The target was 2-isopropylmalate synthase from Schaalia cardiffensis, or possibly one domain of it: MGSIAELLGYSLTSEEPEDTHTRAQEDSDRIRETAMAAVLDETPLEPEAARANLRLVEDLDLDDLVLYAIIARIEHELHIQIPDASIGEWTTMEDLLTGVEAATR

The starting binder was a nanobody (VHH): EVQLLESGGGEVQPGGSLRLSCAASGFTFSIFSMSWYRQAPGKQREWVSVIFGSGGTDYAESVKGRFTISRDNAKNTLYLQMSSLRAEDTAVYYCAKEDWLSDEEDNYWGQGTLVTVKP

Modelled complex:
Amino acid sequence: MGSIAELLGYSLTSEEPEDTHTRAQEDSDRIRETAMAAVLDETPLEPEAARANLRLVEDLDLDDLVLYAIIARIEHELHIQIPDASIGEWTTMEDLLTGVEAATR
Amino acid sequence: EVQLLESGGGEVQPGGSLRLSCAASGFTFSIFSMSWYRQAPGKQREWVSVIFGSGGTDYAESVKGRFTISRDNAKNTLYLQMSSLRAEDTAVYYCAKEDWLSDEEDNYWGQGTLVTVKP
Repeated sequence: MGSIAELLGYSLTSEEPEDTHTRAQEDSDRIRETAMAAVLDETPLEPEAARANLRLVEDLDLDDLVLYAIIARIEHELHIQIPDASIGEWTTMEDLLTGVEAATR
Repeated sequence: EVQLLESGGGEVQPGGSLRLSCAASGFTFSIFSMSWYRQAPGKQREWVSVIFGSGGTDYAESVKGRFTISRDNAKNTLYLQMSSLRAEDTAVYYCAKEDWLSDEEDNYWGQGTLVTVKP
């Protein structure tokens, strides 16, 4: 049974103030790192060139086949389903990362 | 504060092996991608290898099959096992925490450890 603190996302451990902010940031970082890793693994993008402002088509030369391969990997690793309508709106890496995070909620 | 400290460099003969270590602190190590870069005298720093928080790895073509990146999340330590070393591998090797989420911030870097492959 979860406590009220767990229902609200608070940590029950004897940790420093701001534990809930730290956990939320770590969860977001984990999701975004997983998504970026999938992009790097399915494209020729080098890690040092990876940036949130890269355009999916113009900078990464993604076609639908590669894009959906990336999405399938992300869905598998995070155990989520990303709506096709959401994917169609993405133009940048940040859009992809934000969309993946939204699907985890 | 993020701190990265490389060690394990030294002189080695061609064909030899060397293992580099990078001790990390100041962040949740297991979450973030970690990389090795190297810089030979008079050259630009170049990417060598990455290991993702998820455990996947990738390598520059020039080192593929010869170098192995790994991490020990319990010890907050990144490794690079180098084998079949060649003269062109001579460089200062840097550990890096990848921070691709910010357009303006550089990676966090260590001070480097020198690897010299004697002809």

The site combined a helical face with an adjoining loop. On the target's helix, acidic Glu26, Asp29, Glu33 and Asp41 lay among basic Arg30 and Arg32 and nonpolar Met36, Ala37 and Leu40. The stretch from Thr43 to Asn53, mostly loop, and the helical Leu97 extended this surface. Both chains are numbered sequentially, without an antibody numbering scheme.

All structures and changes in binding were computed from modelled interfaces, and none was measured. The starting nanobody could not be placed on the target with confidence.

## Round 1: Position 32

Phe32Tyr, in CDR1, was predicted to boost binding, and the variant became the parent sequence, the base for further edits. The binder now had a defined pose, with Tyr32 lying against the target's Asp29 and Glu33 and hydrogen bonding to Asp29. The added hydroxyl probably gave the ring an anchor on this acidic surface.

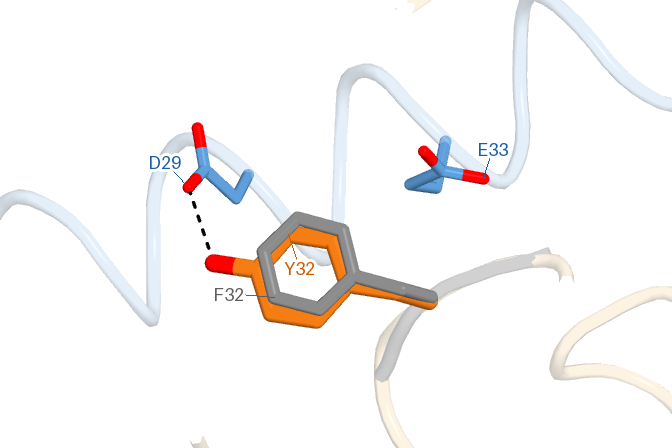
Phe32Tyr beside target Asp29 and Glu33, with the old side chain gray, the new one orange and target residues blue. Each close-up shows one of several predicted models, with close polar atoms joined by dashes; only those that persist from model to model count as bonds in the text.

## Round 2: Positions 56 and 101

Gly56Asn/Leu101Phe left predicted binding about the same, and the parent sequence was kept. In CDR2, Asn56 only grazed the target's Asp41 and Arg73. In CDR3, Leu101 had touched target Asp29 and Arg32, whereas phenylalanine reached Arg32, Glu33, Met36 and Leu97. The broader contact brought no evident net benefit.

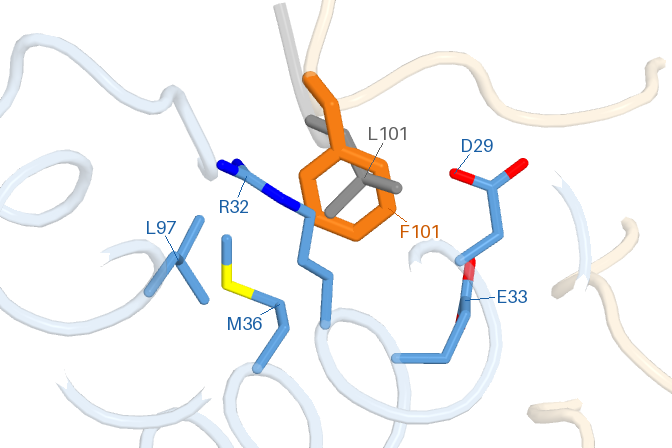
Leu101Phe with target Asp29, Arg32, Glu33, Met36 and Leu97.

## Round 3: Position 58

Asp58Lys, in CDR2, was predicted to stabilize the complex and was carried forward. The aspartate had made no lasting contact, but lysine hydrogen bonded to the target backbone at Leu40, Thr43 and Leu45. An ammonium group can donate hydrogen bonds to carbonyl oxygens and a carboxylate cannot, which likely explained the gain. The binder's Trp47 also came to rest on target Glu48, while its Ile31 left Asp29.

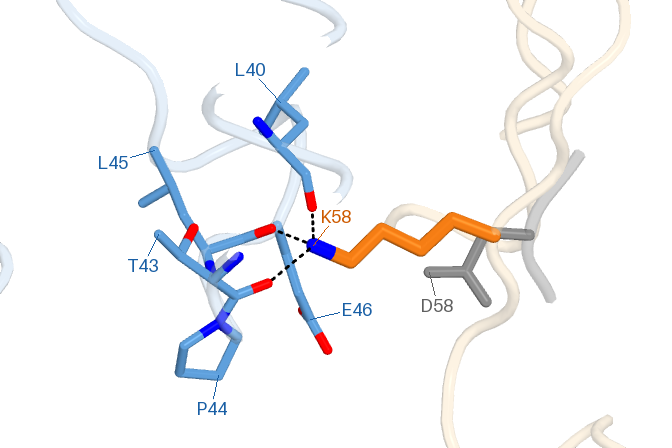
Asp58Lys with target Leu40, Thr43, Pro44, Leu45 and Glu46.

## Round 4: Positions 31 and 101

With Ile31Arg/Leu101Trp, predicted binding was weaker, and the pair was dropped. In CDR1, Ile31 had nestled against the target's Glu26 and Arg30, while arginine merely brushed Glu26 and Glu33. Trp101 added contacts with target Met36, Met93 and the Arg32 backbone, but hydrogen bonds from binder Lys58 to target Leu45 and from binder Trp100 to target Glu33 disappeared. The losses apparently outweighed what the larger ring supplied.

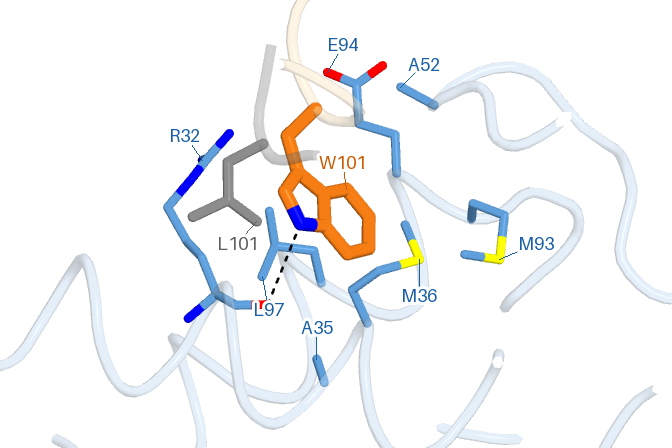
Leu101Trp among target residues including Arg32, Met36, Met93 and Leu97.

## Round 5: Positions 31 and 33

Ile31Val/Ser33Arg, both in CDR1, was predicted to diminish binding and was not kept. Valine touched the target's Asp29 and Arg30 instead of Glu26 and Arg30. Arg33 formed a salt bridge with target Glu33 in place of serine's backbone and side-chain hydrogen bonds. The binder's Trp100 lost its own bond to Glu33 and moved from target Leu40 and Pro47 toward Arg51, Ala52 and Met93, perhaps crowded by the arginine.

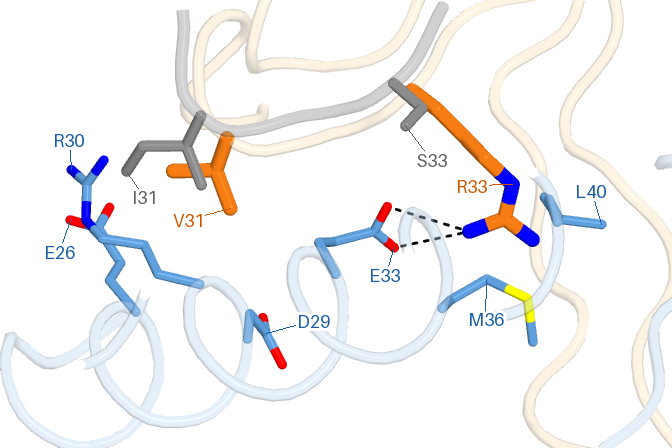
Ile31Val/Ser33Arg with target Glu26, Asp29, Arg30, Glu33, Met36 and Leu40.

## Round 6: Positions 31 and 101

Ile31Met/Leu101Ile was predicted to destabilize the complex, so the parent sequence stood. Met31 retained the target's Arg30 but not Glu26, and Ile101 retained Arg32 but not Leu97. The binder's Thr28 also lost its hydrogen bond to Glu26. Both edits preserved nonpolar character, suggesting that shape mattered at one or both positions.

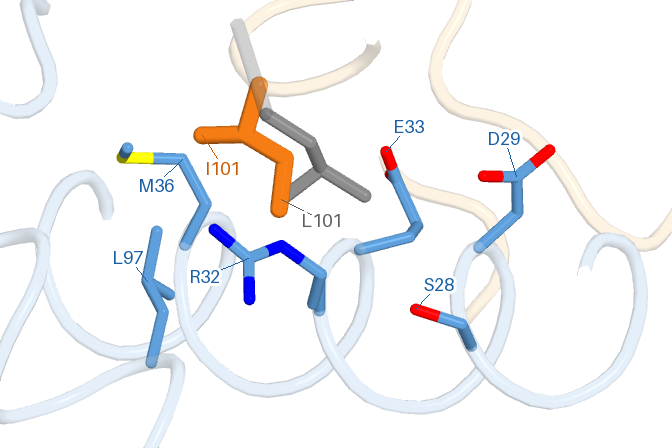
Leu101Ile near target residues including Arg32, Met36 and Leu97.

## Round 7: Positions 58 and 100

Lys58Met/Trp100Arg gave weaker predicted binding and was set aside. Methionine lay against the target's Leu40 and Pro47 but could not donate lysine's hydrogen bonds. In CDR3, Arg100 formed a salt bridge with target Glu33 and still touched Met36 and Leu40, though it missed Pro47. Either edit could have caused the decline.

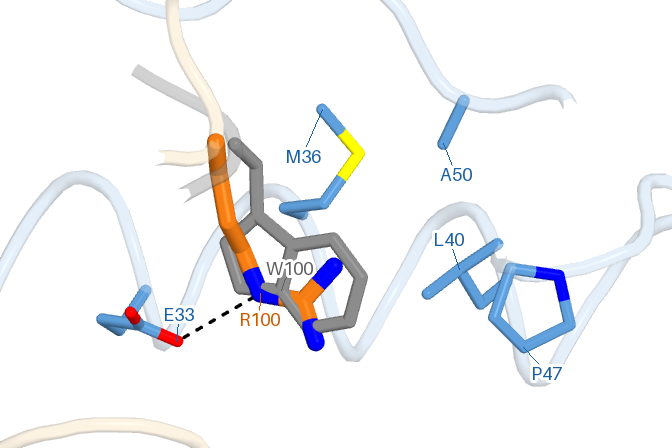
Trp100Arg with target Glu33, Met36, Leu40, Pro47 and Ala50.

## Round 8: Positions 33 and 100

Ser33Ile/Trp100Ala was predicted to boost binding and entered the parent sequence. The binder shifted, with Ile33 keeping the backbone hydrogen bond to target Glu33 while its side chain fitted against Glu33, Met36 and Ala37. Ala100 touched target Arg32 and Met36 and bonded to Glu33 through its own backbone. Covering the helix's nonpolar patch with isoleucine may have helped, but the two edits' effects could not be separated.

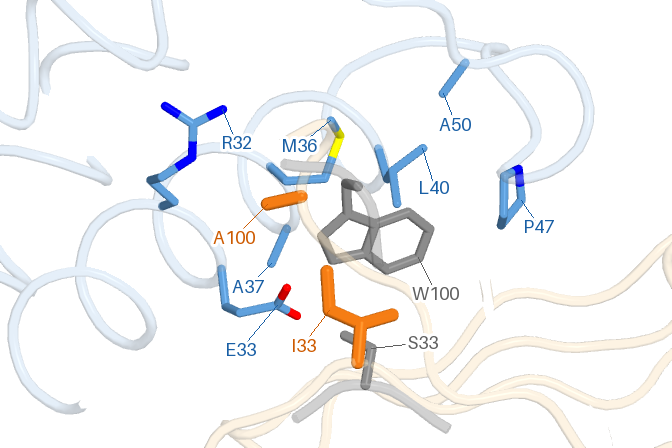
Ser33Ile/Trp100Ala among target residues including Arg32, Glu33, Met36 and Ala37.

## Round 9: Position 102

Ser102Gly, in CDR3, was predicted to diminish binding, and serine was retained. Serine had no consistent partner and glycine only skimmed the target's Arg51, so the contacts did not explain the result. Greater loop flexibility was one possible cost.

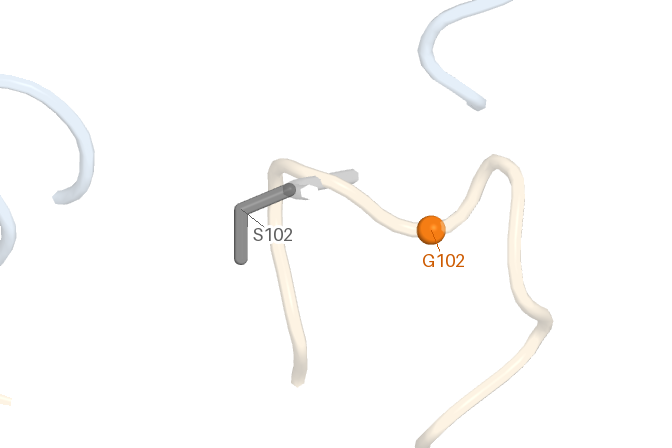
Ser102Gly, with the old binder laid onto the new pose and no target residue near enough to draw.

## Round 10: Positions 100 and 102

After Ala100Gly/Ser102Asp, predicted binding was weaker, and neither edit was kept. Gly100 preserved the backbone hydrogen bond to target Glu33 but, lacking a methyl group, lost contact with Arg32 and Met36. Asp102 found no stable partner. Lost packing, a looser loop or added negative charge near an acidic target could each have contributed.

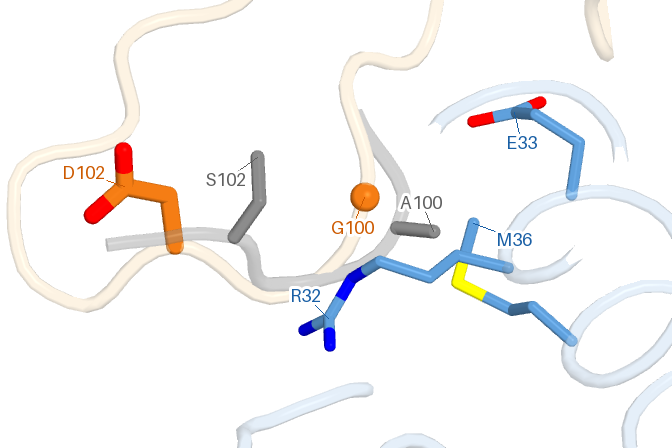
Ala100Gly/Ser102Asp with target Arg32, Glu33 and Met36.

## Round 11: Positions 33 and 101

Ile33Ser/Leu101Phe left predicted binding essentially unchanged, and the parent sequence remained. Serine traded isoleucine's packing on the helix for a side-chain hydrogen bond to target Glu33. In a shifted pose, Phe101 settled among the target's Met36, Val39, Leu40, Leu45, Ala50, Arg51 and Met93, its backbone bonding to Arg32 and Ala52. A gain at one position may have offset a loss at the other.

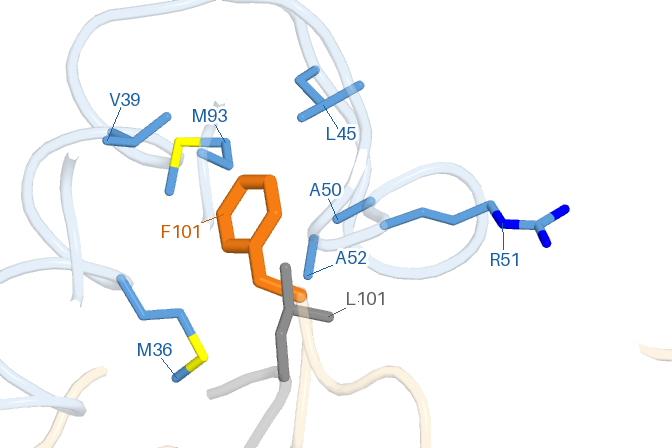
Leu101Phe among target residues including Met36, Val39, Leu45, Ala52 and Met93.

## Round 12: Positions 32 and 101

Tyr32His/Leu101Gln was predicted to destabilize the complex greatly and was discarded. The shorter histidine touched target Glu33 but lost the hydrogen bond to Asp29. Polar Gln101 lay against target Arg32, whereas leucine had met nonpolar Ala52 and Leu97. As the pose moved, binder Trp47 lost target Glu48 and binder Lys58 lost Leu45. New contacts with the target's Pro47 and Asn53 evidently did not compensate.

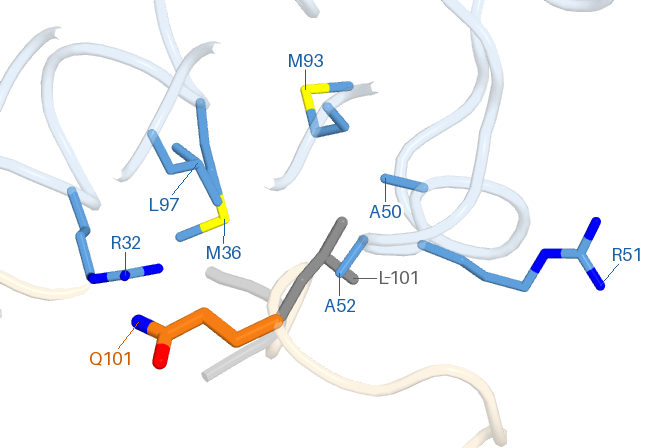
Leu101Gln near target residues including Arg32, Met36, Ala52 and Leu97.

## Round 13: Position 31

Ile31Asp made predicted binding far weaker and was rejected. Ile31 had only lightly touched the target's Glu26, Asp29, Arg30 and Glu33 in this parent sequence, yet the variant could no longer be placed reliably. Repulsion between the new carboxylate and this largely acidic patch was a plausible cause.

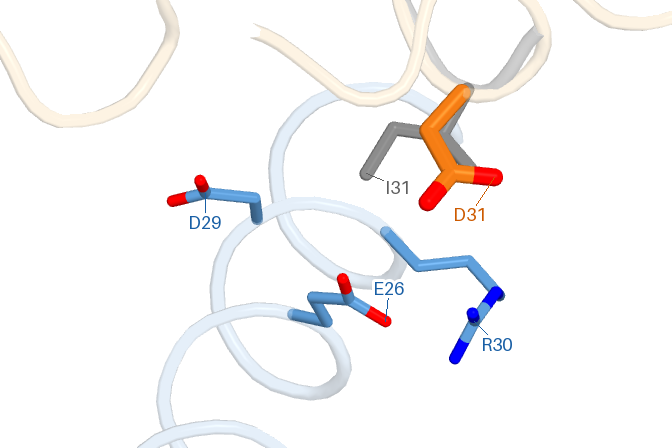
Ile31Asp, laid onto the earlier design's pose, with target Glu26, Asp29 and Arg30.

## Round 14: Positions 100 and 105

With Ala100Trp/Glu105Pro, both in CDR3, predicted binding was stronger, and this became the parent sequence. In a shifted pose, the restored tryptophan spread across the target's Arg32, Glu33, Met36, Ala50 and Leu97, hydrogen bonded to Glu33 and paired backbone to backbone with Ala52. Pro105 leaned on target Arg51, where glutamate had made no steady contact, and the binder's Asp99 no longer sat near the like-charged Glu33. Broader packing, a stiffer loop and reduced repulsion may all have helped, but neither edit was tested alone.

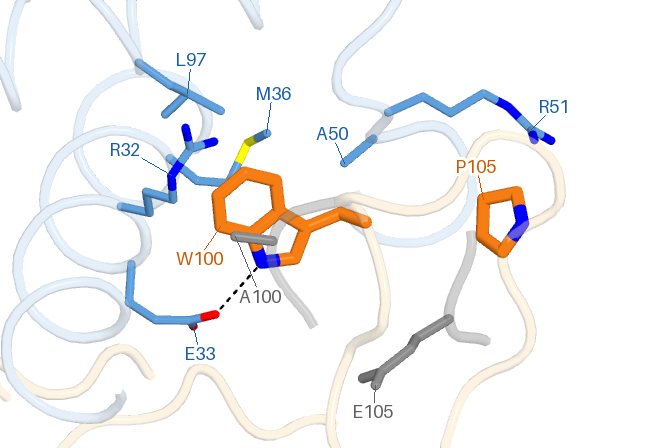
Ala100Trp/Glu105Pro, with the old binder laid onto the new pose, beside target Arg32, Glu33, Met36, Ala50, Arg51 and Leu97.

## Round 15: Position 58

Lys58Gly was predicted to diminish binding, so lysine stayed. Removing the side chain erased the hydrogen bonds to the target backbone at Leu40, Thr43 and Leu45, and binder Thr28 no longer rested on target Glu26. This suggested that lysine had contributed in its own right in round 3, beyond replacing an acid.

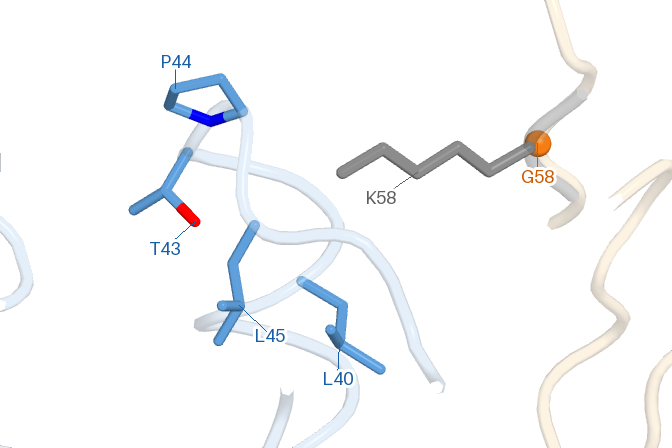
Lys58Gly with target Leu40, Thr43, Pro44 and Leu45.

## Round 16: Position 52

Phe52Arg, in CDR2, was predicted to destabilize the complex markedly and was not adopted. Phenylalanine had covered the target's Ala37, Leu40 and Asp41. Arginine gained a salt bridge with Asp41 but gave up Leu40, while binder Trp100 lost target Arg32 and Leu97. The ion pair was probably a poor exchange for nonpolar burial.

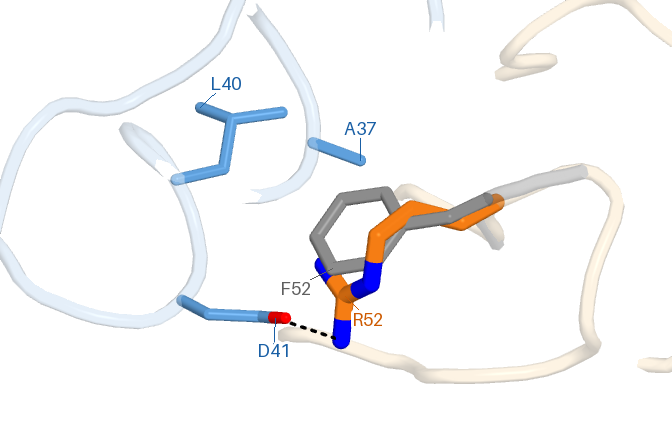
Phe52Arg with target Ala37, Leu40 and Asp41.

## Round 17: Position 32

Tyr32Arg left predicted binding much weaker, and tyrosine was kept. Arginine formed salt bridges with the target's Asp29 and Glu33, but the hydroxyl bond to Asp29 and the packing on Glu33 were gone. A rigid ring with a polar tip seemingly suited this spot better than a flexible, strongly hydrated cation.

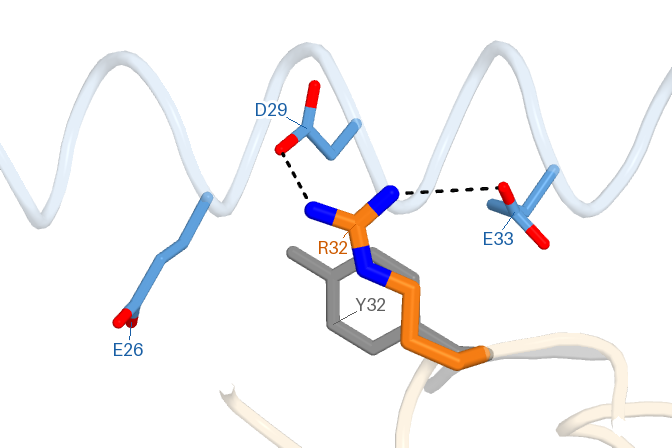
Tyr32Arg with target Glu26, Asp29 and Glu33.

## The resulting design

The best design overall came from round 14: EVQLLESGGGEVQPGGSLRLSCAASGFTFSIYIMSWYRQAPGKQREWVSVIFGSGGTKYAESVKGRFTISRDNAKNTLYLQMSSLRAEDTAVYYCAKEDWLSDEPDNYWGQGTLVTVKP

It differed from the start by Phe32Tyr/Ser33Ile/Asp58Lys/Glu105Pro. Its predicted binding was far stronger, and its interface was modelled with confidence.

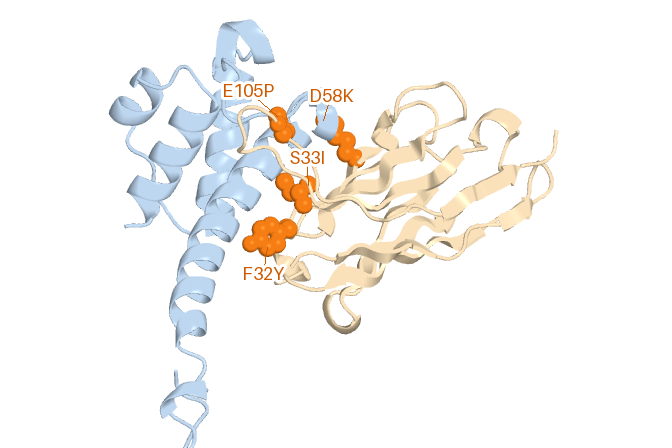
The whole final complex, with the target pale blue, the binder pale orange and side chains that differ from the start as orange spheres.

## What the target asked of a binder

The predictions most clearly favored tyrosine at binder position 32 to bond with target Asp29, phenylalanine at 52 to cover Ala37 and Leu40, and lysine at 58 to reach the backbone carbonyls of Leu40, Thr43 and Leu45. Single edits supported each choice.

Paired edits gave more tentative support to isoleucine at binder positions 31 and 33 along the target helix, tryptophan at 100 over Met36 and Leu97, and proline at 105 against Arg51. Position 101 kept leucine, with phenylalanine apparently tolerated. The binder's Thr28 bonded to target Glu26, and its Tyr37, Trp47, Val50 and Glu98 met the target between Glu46 and Glu48, though none of these was varied.

The predictions disfavored an acid at binder position 31, glycine at 58 or 102, and arginine in place of the rings at 32 and 52. Although the site was acidic, every variant that gained an arginine salt bridge had weaker predicted binding. The modelled interface favored close-fitting nonpolar and aromatic side chains, together with hydrogen-bond donors placed where the target offered acceptors.